Student: The target is the glycerol-3-phosphate responsive antiterminator from Actinomycetaceae.

Target sequence: MIRIPENSVIPSIRRLQDVEAAIASPCPLVLLSNVHIGNLEALACRLREADKRVVVHADLLGGFRPDREGIKLLKNMYRLDGVFSQSSQVVSAAQKCGLWAVQRVFLMDSRSLERSLEILAESHPDGIEVLPGVLASRFSTLFARWHSAATLMAGGMIASADDADTLFARGYRAITASSTALWK

Starting minibinder: MNELAELFREFIELFDEASGSSSALRRALRRLERAYKRAVDGGEVPEEEFREIMKLYYKRIQKRLRQ

This is the structural model for those sequences.
């Protein structure tokens, strides 16, 4: 089980040049958001050497299919600690492989929100990432029931320390952010 | 799956990747807006929510591009 400190900013690494800044962050977890299968092993190794837990956006990993066999490779070959995915099937498969698995929930409108809440009521992800941050803030009370059952996080379009502080005040334990200014 | 959901995800990911300076981000938002409007016309998304959401995202893009 991955434990994330309260009010953490999880580096969402989208550029290779930002890896060292992510290593320098106080967060023990890093999220690989724009990587290709061809460089995943080297990146994971570098981050583990720096004592980071390494998770990946399974849906965004280039050259990779997030089916059952692919997810097994993430655990067994690449020795990743977890995945984020919008697919509840990927989340479930990852949990069965012993990966920490985060369900991404995209808030598009009130009707898609209702459908997302129904999915979450029937699944038991290790974490929930609600996107984008501004809507996650507005609808935070609807996710409060998962506070003790999962790591509740927000992500997407989080650009300032004020954005982050608002989300923490609304009960999100952590945020994901791609701006290196927020990783300090 | 759903076209709106895919365009929404792509817009958010592009926003987080963009350095805040590209016409690609504006094009992505326009594609998303058209998909939202189709959903409104089909009764899937309330019109007032569409207007509020689009106003919000246009403001966020303007703020980001001014950096």
């Amino acid at each position: 089980m991955i434990r994330i400190p309260e009010n953490s900013v999880i580096p969402s690494i989208r550029r290779l040049q930002d890896v060292e800044a992510a290593i320098a962050s106080p967060c023990p977890l890093v999220l690989l958001s724009n990587v290709h299968i061809g460089n995943l092993e080297a990146l994971a190794c570098r981050l583990r050497e720096a004592d980071k837990r390494v998770v990946v956006h399974a849906d965004l990993l280039g050259g990779f299919r997030p089916d059952r066999e692919g997810i097994k490779l993430l655990k067994n070959m690449y020795r990743l600690d977890g995945v984020f995915s919008q697919s509840s099937q990927v989340v479930s498969a990852a949990q069965k492989c012993g990966l920490w698995a985060v369900q991404r929930v995209f808030l598009m409108d009130s009707r898609s929100l209702e459908r997302s809440l129904e999915i979450l009521a029937e699944s038991h992800p290790d974490g929930i990432e609600v996107l984008p941050g501004v809507l996650a803030s507005r609808f935070s009370t609807l996710f409060a029931r998962w506070h003790s059952a999962a790591t509740l996080m927000a992500g997407g379009m989080i650009a300032s320390a004020d954005d982050a502080d608002t989300l923490f005040a609304r009960g999100y334990r952590a945020i994901t952010a791609s701006s290196t200014a927020l990783w300090k | 799956m759903n076209e709106l959901a895919e365009l929404f995800r792509e817009f958010i990911e592009l926003f987080d990747e963009a350095s805040g300076s590209s016409s690609a981000l504006r094009r992505a938002l326009r594609r998303l807006e058209r998909a939202y409007k189709r959903a409104v016309d089909g009764g899937e998304v309330p019109e007032e929510e569409f207007r509020e959401i689009m106003k919000l995202y246009y403001k966020r893009i303007q703020k980001r591009l001014r950096q």

Tutor: Every structure and binding outcome here comes from computation rather than experiment.

Student: How would you characterise the impact of the binder mutations Glu13Met/Glu44Leu/Glu49Asp on the bound state?

Tutor: It is predicted to be about unaltered, so the starting sequence remains the working design. Met13 gives up salt bridges to target Arg14 and Arg104, while position 44 stays peripheral. The shorter Asp49 keeps the hydrogen bonds to target Ser110 and settles against target Asp109. Gains and losses may cancel.

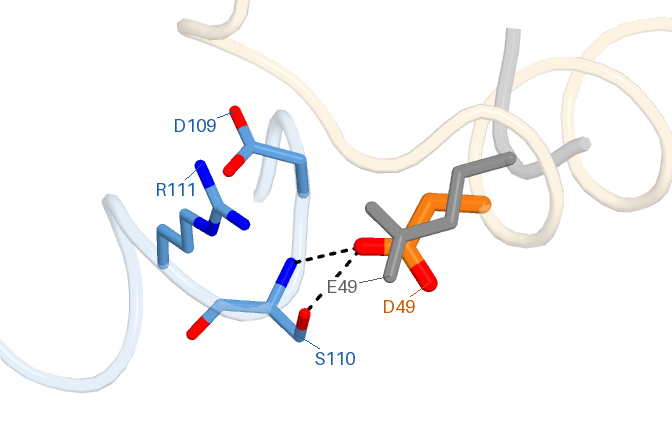
Glu49Asp, with the old side chain gray, the new one orange, and target Asp109, Ser110 and Arg111 blue. Throughout, dashed lines are the polar contacts of just the one model drawn; some don't hold up in repeat predictions, and the text doesn't count them.

Student: How would Phe15Leu/Val45Leu change the interaction with the target?

Tutor: It would be expected to weaken it, so neither is kept. Leu15 still meets target Met157, and Leu45 target Asp109. However, in the binder's first helix, Phe11 loses target Met157, and Arg9 and Ile12 lose target Phe106. That looser packing may outweigh the salt bridges gained elsewhere.

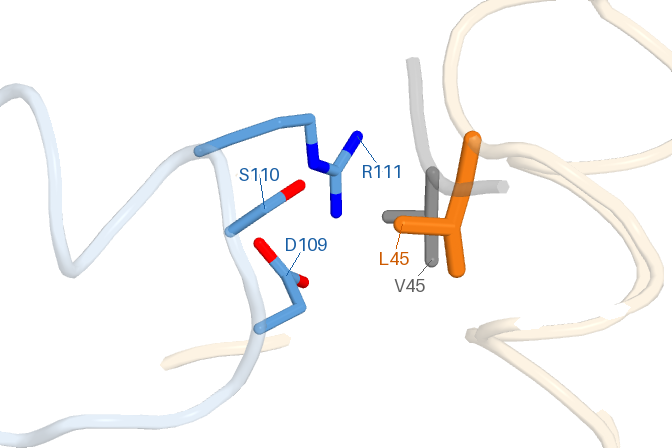
Val45Leu beside target Asp109, Ser110 and Arg111.

Student: Is Asp41Ala/Pro46Leu/Glu49Asp a gain or a loss for binding?

Tutor: A predicted gain, and it becomes the working design. In the binder's loop, Pro46 only grazes target Ser110, whereas Leu46 lies against target Arg111, whose long side chain offers some nonpolar surface. Asp49 keeps its hydrogen bonds, and position 41 has no lasting contact either way. Leu46 is a plausible contributor, but this step doesn't isolate it.

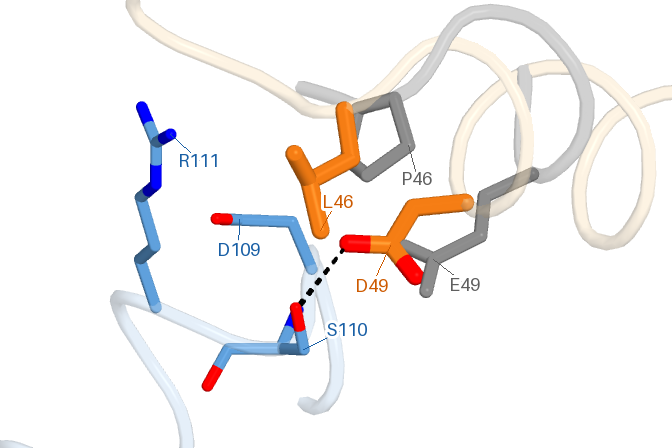
Glu49Asp and Pro46Leu with target Asp109, Ser110 and Arg111.

Student: What does Phe15Ala/Asp16Glu/Val45Asn do to the bound state?

Tutor: It is strongly destabilised in the prediction, and the working design stands. No reliable binding arrangement emerges, so we can only reason from the old contacts. Alanine removes the ring resting on target Met157, glutamate lengthens a residue that hydrogen-bonds to that methionine's backbone, and asparagine replaces a nonpolar contact with target Asp109.

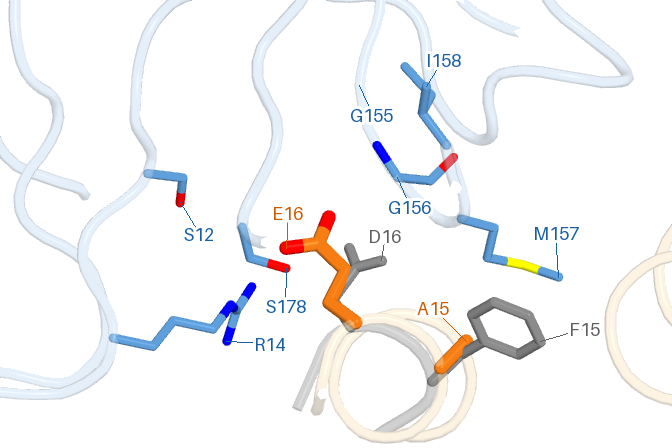
Asp16Glu and Phe15Ala laid onto the earlier design's pose, near target Arg14, Gly156, Met157 and Ser178.

Student: How would Val45Lys/Arg60Leu change the interaction?

Tutor: It would greatly weaken it, as modelled, so both are dropped. The variant cannot be placed with confidence. Arg60, in the binder's third helix, rests on target Met157 and pairs with target Asp163, a salt bridge leucine cannot make. Replacing the compact Val45 with a long, charged residue could also contribute.

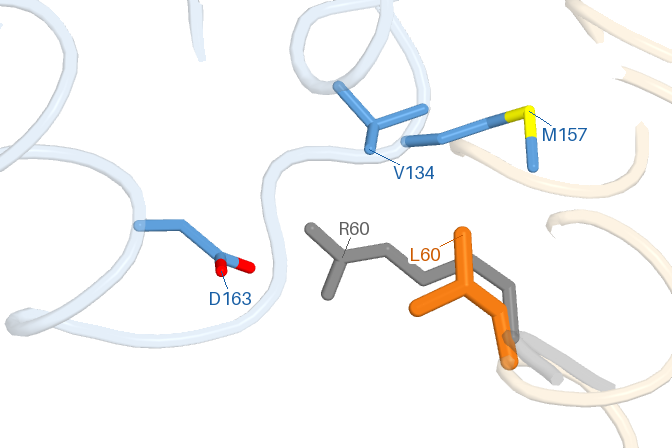
Arg60Leu laid onto the earlier design's pose, with target Val134, Met157 and Asp163.

Student: In your view, is Arg9Ile/Ile12Tyr a gain or a loss?

Tutor: A large predicted loss, so it is set aside. Ile9 still touches target Phe106 but cannot make arginine's hydrogen bond to target Gln86. Ile12 nestles among target Phe106, Leu131, Pro132, Gly156 and Met157, while Tyr12 retains only Leu131 and Gly156. The ring may be too bulky for this largely nonpolar site.

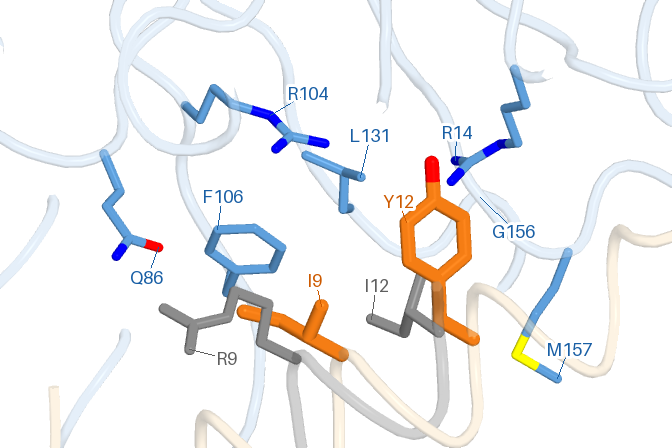
Ile12Tyr and Arg9Ile among target residues including Gln86, Phe106, Leu131 and Gly156.

Student: What is the impact of Leu46Ile/Leu56Tyr on the bound state?

Tutor: It is predicted to be greatly destabilised, so both leucines stay. The binder sits differently: position 56 moves from target Val134 and Leu135 to target Phe106, and position 46 from target Arg111 to Ser178. Perhaps tyrosine fits the original patch poorly, though the rearrangement obscures the cause.

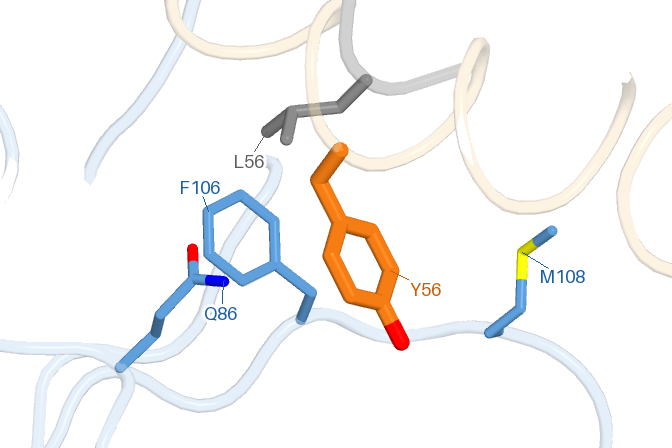
Leu56Tyr, with the old binder laid onto the new pose, near target Gln86, Phe106 and Met108.

Student: How would Glu13Ser/Asp16Glu/Arg60Glu alter the interaction?

Tutor: It would be expected to weaken it, and none carries forward. Ser13 loses the salt bridges to target Arg14 and Arg104, although Glu16 picks up Arg14 and still bonds to the target's backbone. Glu60 replaces the positive partner of target Asp163 with a negative charge. Binder Lys63 takes over that pairing, apparently without making up for the losses.

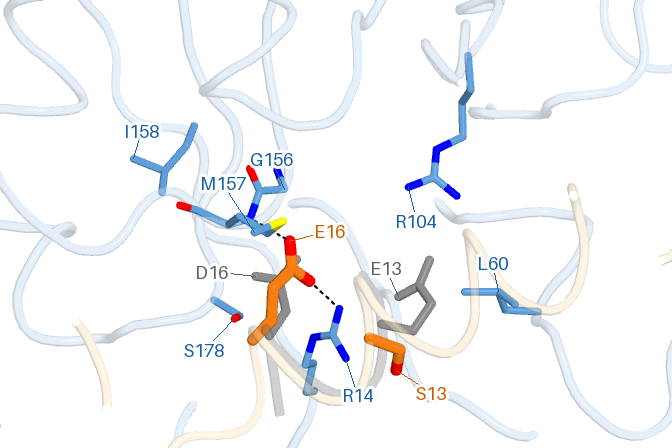
Asp16Glu and Glu13Ser with target residues including Arg14, Arg104, Gly156 and Met157.

Student: Would you call Ile12Val/Phe15Ile/Glu52Asp a gain or a loss?

Tutor: Seemingly a loss, by the prediction, so the working design holds. The binder changes position, with Val12 and Ile15 merely brushing the target around Met108 instead of covering its Met157. Residue 52 switches its salt bridge from target Arg138 to Arg14. Shrinking the two nonpolar side chains may leave the first helix poorly anchored.

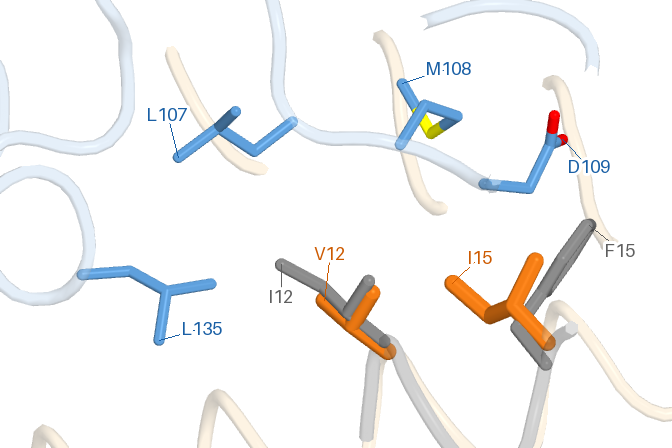
Ile12Val and Phe15Ile, with the old binder laid onto the new pose, near target Leu107, Met108, Asp109 and Leu135.

Student: How does Ala5Phe/Leu46Asn affect the bound state?

Tutor: Its computed stability is about the same, so neither is adopted. Phe5 keeps alanine's contact with target Met108 and also reaches target Gln86 and Phe106. Asn46 trades packing against target Arg111 for a hydrogen bond to target Ser110. The mutations may offset each other, or both may matter little.

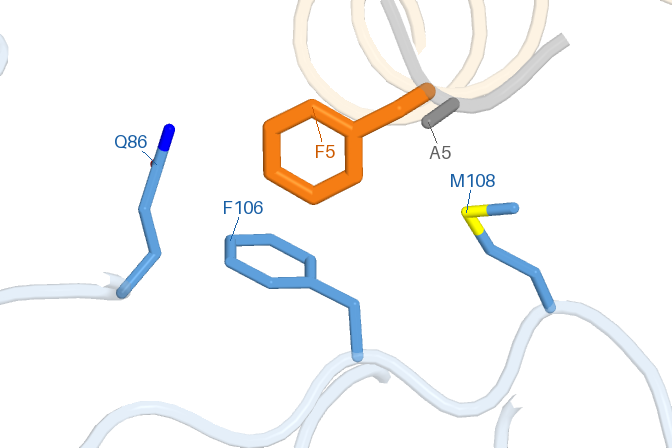
Ala5Phe beside target Gln86, Phe106 and Met108.

Student: What would Phe11Arg/Asp49Asn do to the interaction?

Tutor: It would weaken it severely, as modelled, and both are discarded. There is no dependable structure to inspect. Arg11 puts a charge where a nonpolar ring meets target Met157. Asn49 removes a negative charge near target Asp109, which sounds helpful, but it may accept the hydrogen bonds from target Ser110 less well. Either could be responsible.

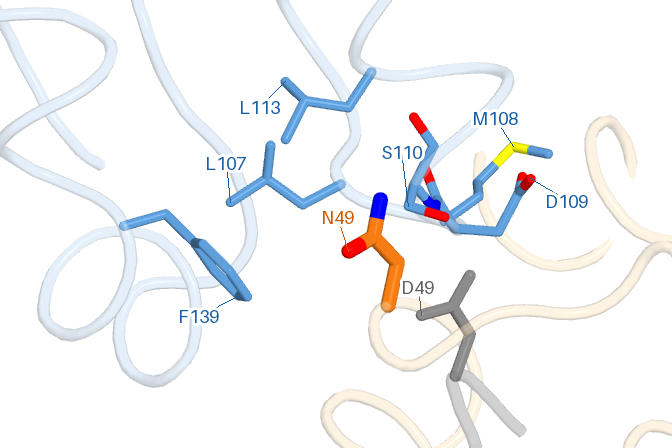
Asp49Asn laid onto the earlier design's pose, near target residues including Asp109 and Ser110.

Student: Is Glu52Phe/Leu56Val a gain or a loss?

Tutor: A predicted gain, and both join the working design. Phe52 gives up a salt bridge to target Arg138 but lies against that residue and target Leu135 and Phe139. One helical turn along, the smaller Val56 still touches target Val134 and Leu135. Covering this mostly nonpolar patch may be worth more than the charge pair, although the two mutations aren't separated.

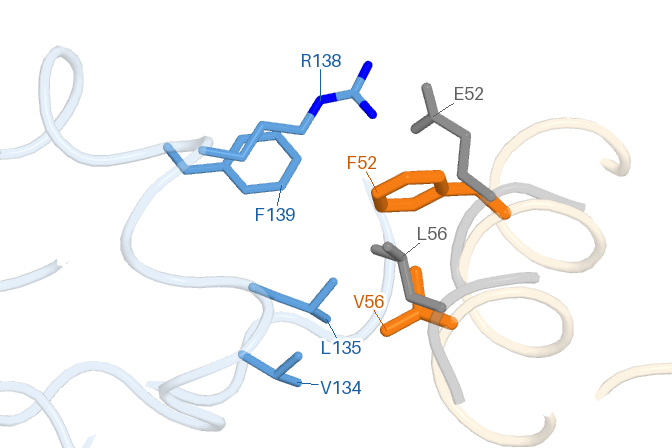
Leu56Val and Glu52Phe with target Val134, Leu135, Arg138 and Phe139.

Student: How would you characterise the effect of Met1Lys/Phe15Leu on the bound state?

Tutor: It is heavily destabilised in the prediction, so neither is kept. Lys1 loses only glancing contacts. Leu15 still reaches target Met157, but binder Phe11 loses that residue and binder Ile12 loses target Gly156. Both steps containing Phe15Leu cost Phe11 its contact, suggesting that the ring at 15 supports its neighbours' packing.

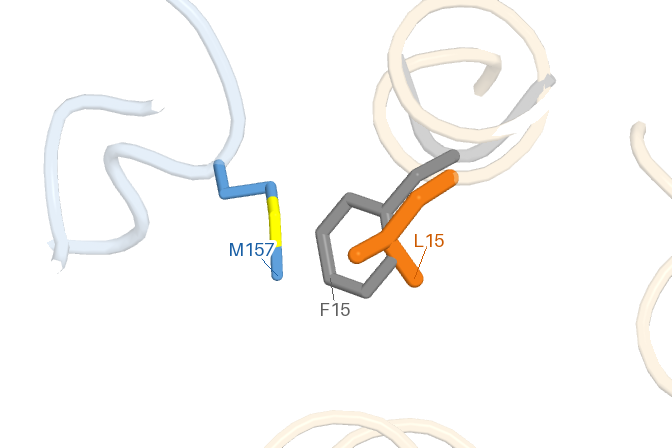
Phe15Leu beside target Met157.

Student: How would Asp16Pro/Tyr36Arg change the interaction?

Tutor: It would be expected to weaken it drastically, leaving the working design as it is. No trustworthy placement emerges. Asp16 pairs with target Arg14 and hydrogen-bonds to target Met157 and Ser178, whereas proline lacks the carboxylate and may distort the helix. Arg36, in the binder's second helix, may also fail to reproduce tyrosine's hydrogen bond to the backbone of target Met108.

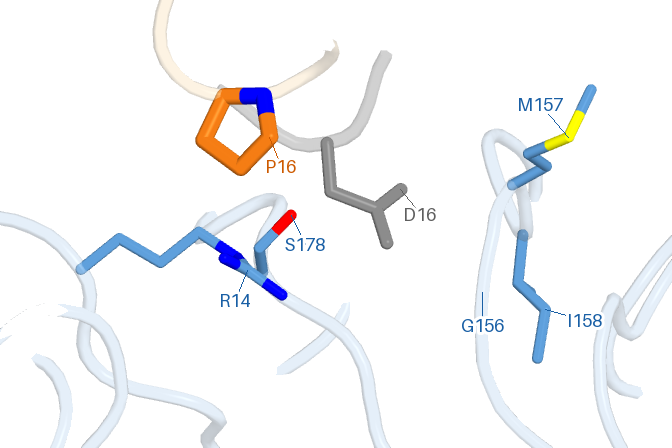
Asp16Pro laid onto the earlier design's pose, near target Arg14, Gly156, Met157 and Ser178.

Student: Does Ala5Gly/Glu17Asp count as a gain or a loss?

Tutor: A computed gain, and both carry forward. Gly5 has less contact with target Met108 than alanine does, and Asp17, like glutamate, only skims target Arg14. The backbone of binder Glu13 gains a hydrogen bond to that arginine, but the mutated residues' own contacts don't explain the improvement.

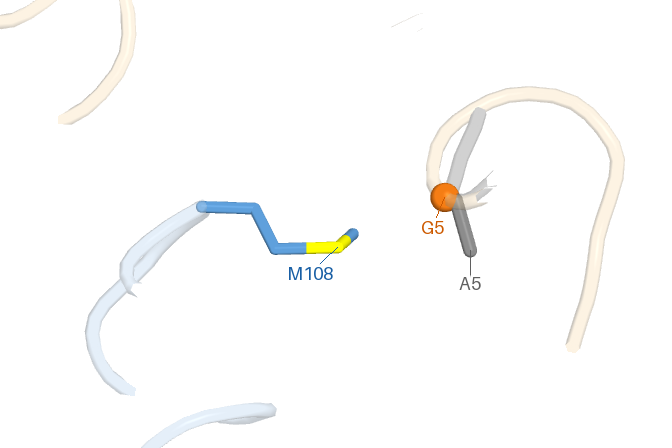
Ala5Gly beside target Met108.

Student: What impact does Phe8Tyr/Tyr36His have on the bound state?

Tutor: It is predicted to be strongly destabilised, so both are dropped. Phe8 fits among target Phe106, Leu107, Met108 and Pro132, while Tyr8 keeps only Met108, perhaps because its hydroxyl is awkward to bury there. The shorter His36 loses the hydrogen bond to the backbone of target Met108. Either loss could account for the result.

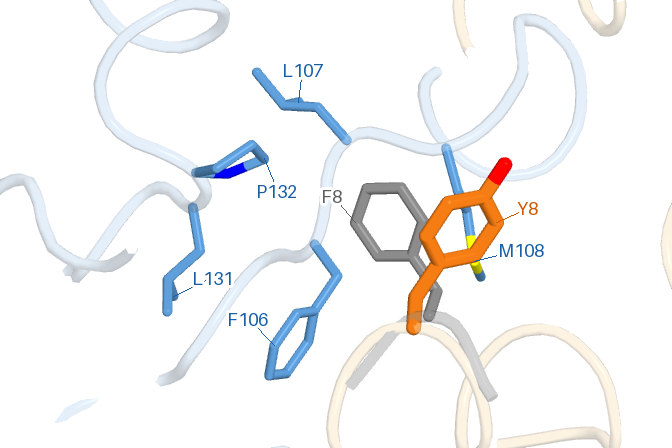
Phe8Tyr with target Phe106, Leu107, Met108, Leu131 and Pro132.

Student: Which design comes out best overall?

Tutor: The one carrying Ala5Gly/Glu17Asp/Asp41Ala/Pro46Leu/Glu49Asp/Glu52Phe/Leu56Val. Its predicted binding is far better than the starting design's, and its interface is confidently modelled.

Its sequence: MNELGELFREFIELFDDASGSSSALRRALRRLERAYKRAVAGGEVLEEDFRFIMKVYYKRIQKRLRQ

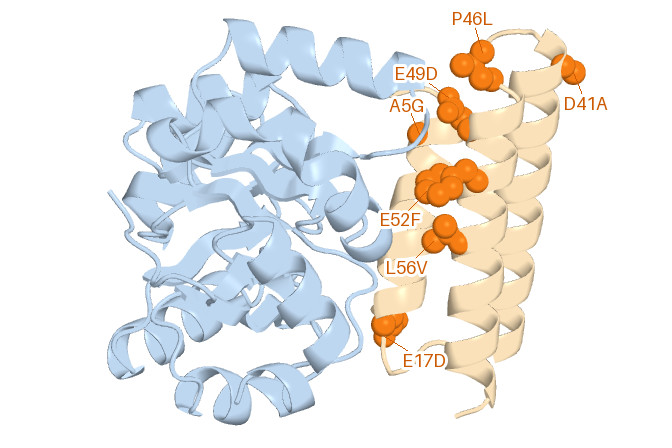
The whole final complex, with the target pale blue, the binder pale orange, and side chains that differ from the start as orange spheres.

Student: So what does this target want from a binder?

Tutor: The predictions favor a nonpolar face on the first helix, with Phe8 and Ile12 against target Phe106 and Pro132, and Phe11 and Phe15 against target Met157. On the third helix, they favor an aromatic residue at 52 together with a compact nonpolar one at 56, covering the patch around target Leu135.

Around that core, they favor keeping the polar anchors: Asp16 and Tyr36 bonding to the target's backbone at Met157 and Met108, an acidic residue at 49 for target Ser110, and Arg60 for target Asp163. In the binder's loop, Val45 stays against target Asp109.

They disfavor variants that shrink Phe15, put tyrosine at 8, 12 or 56, add a charge at 11, or remove those anchors. Because the mutations come in groups, each of these preferences is an inference.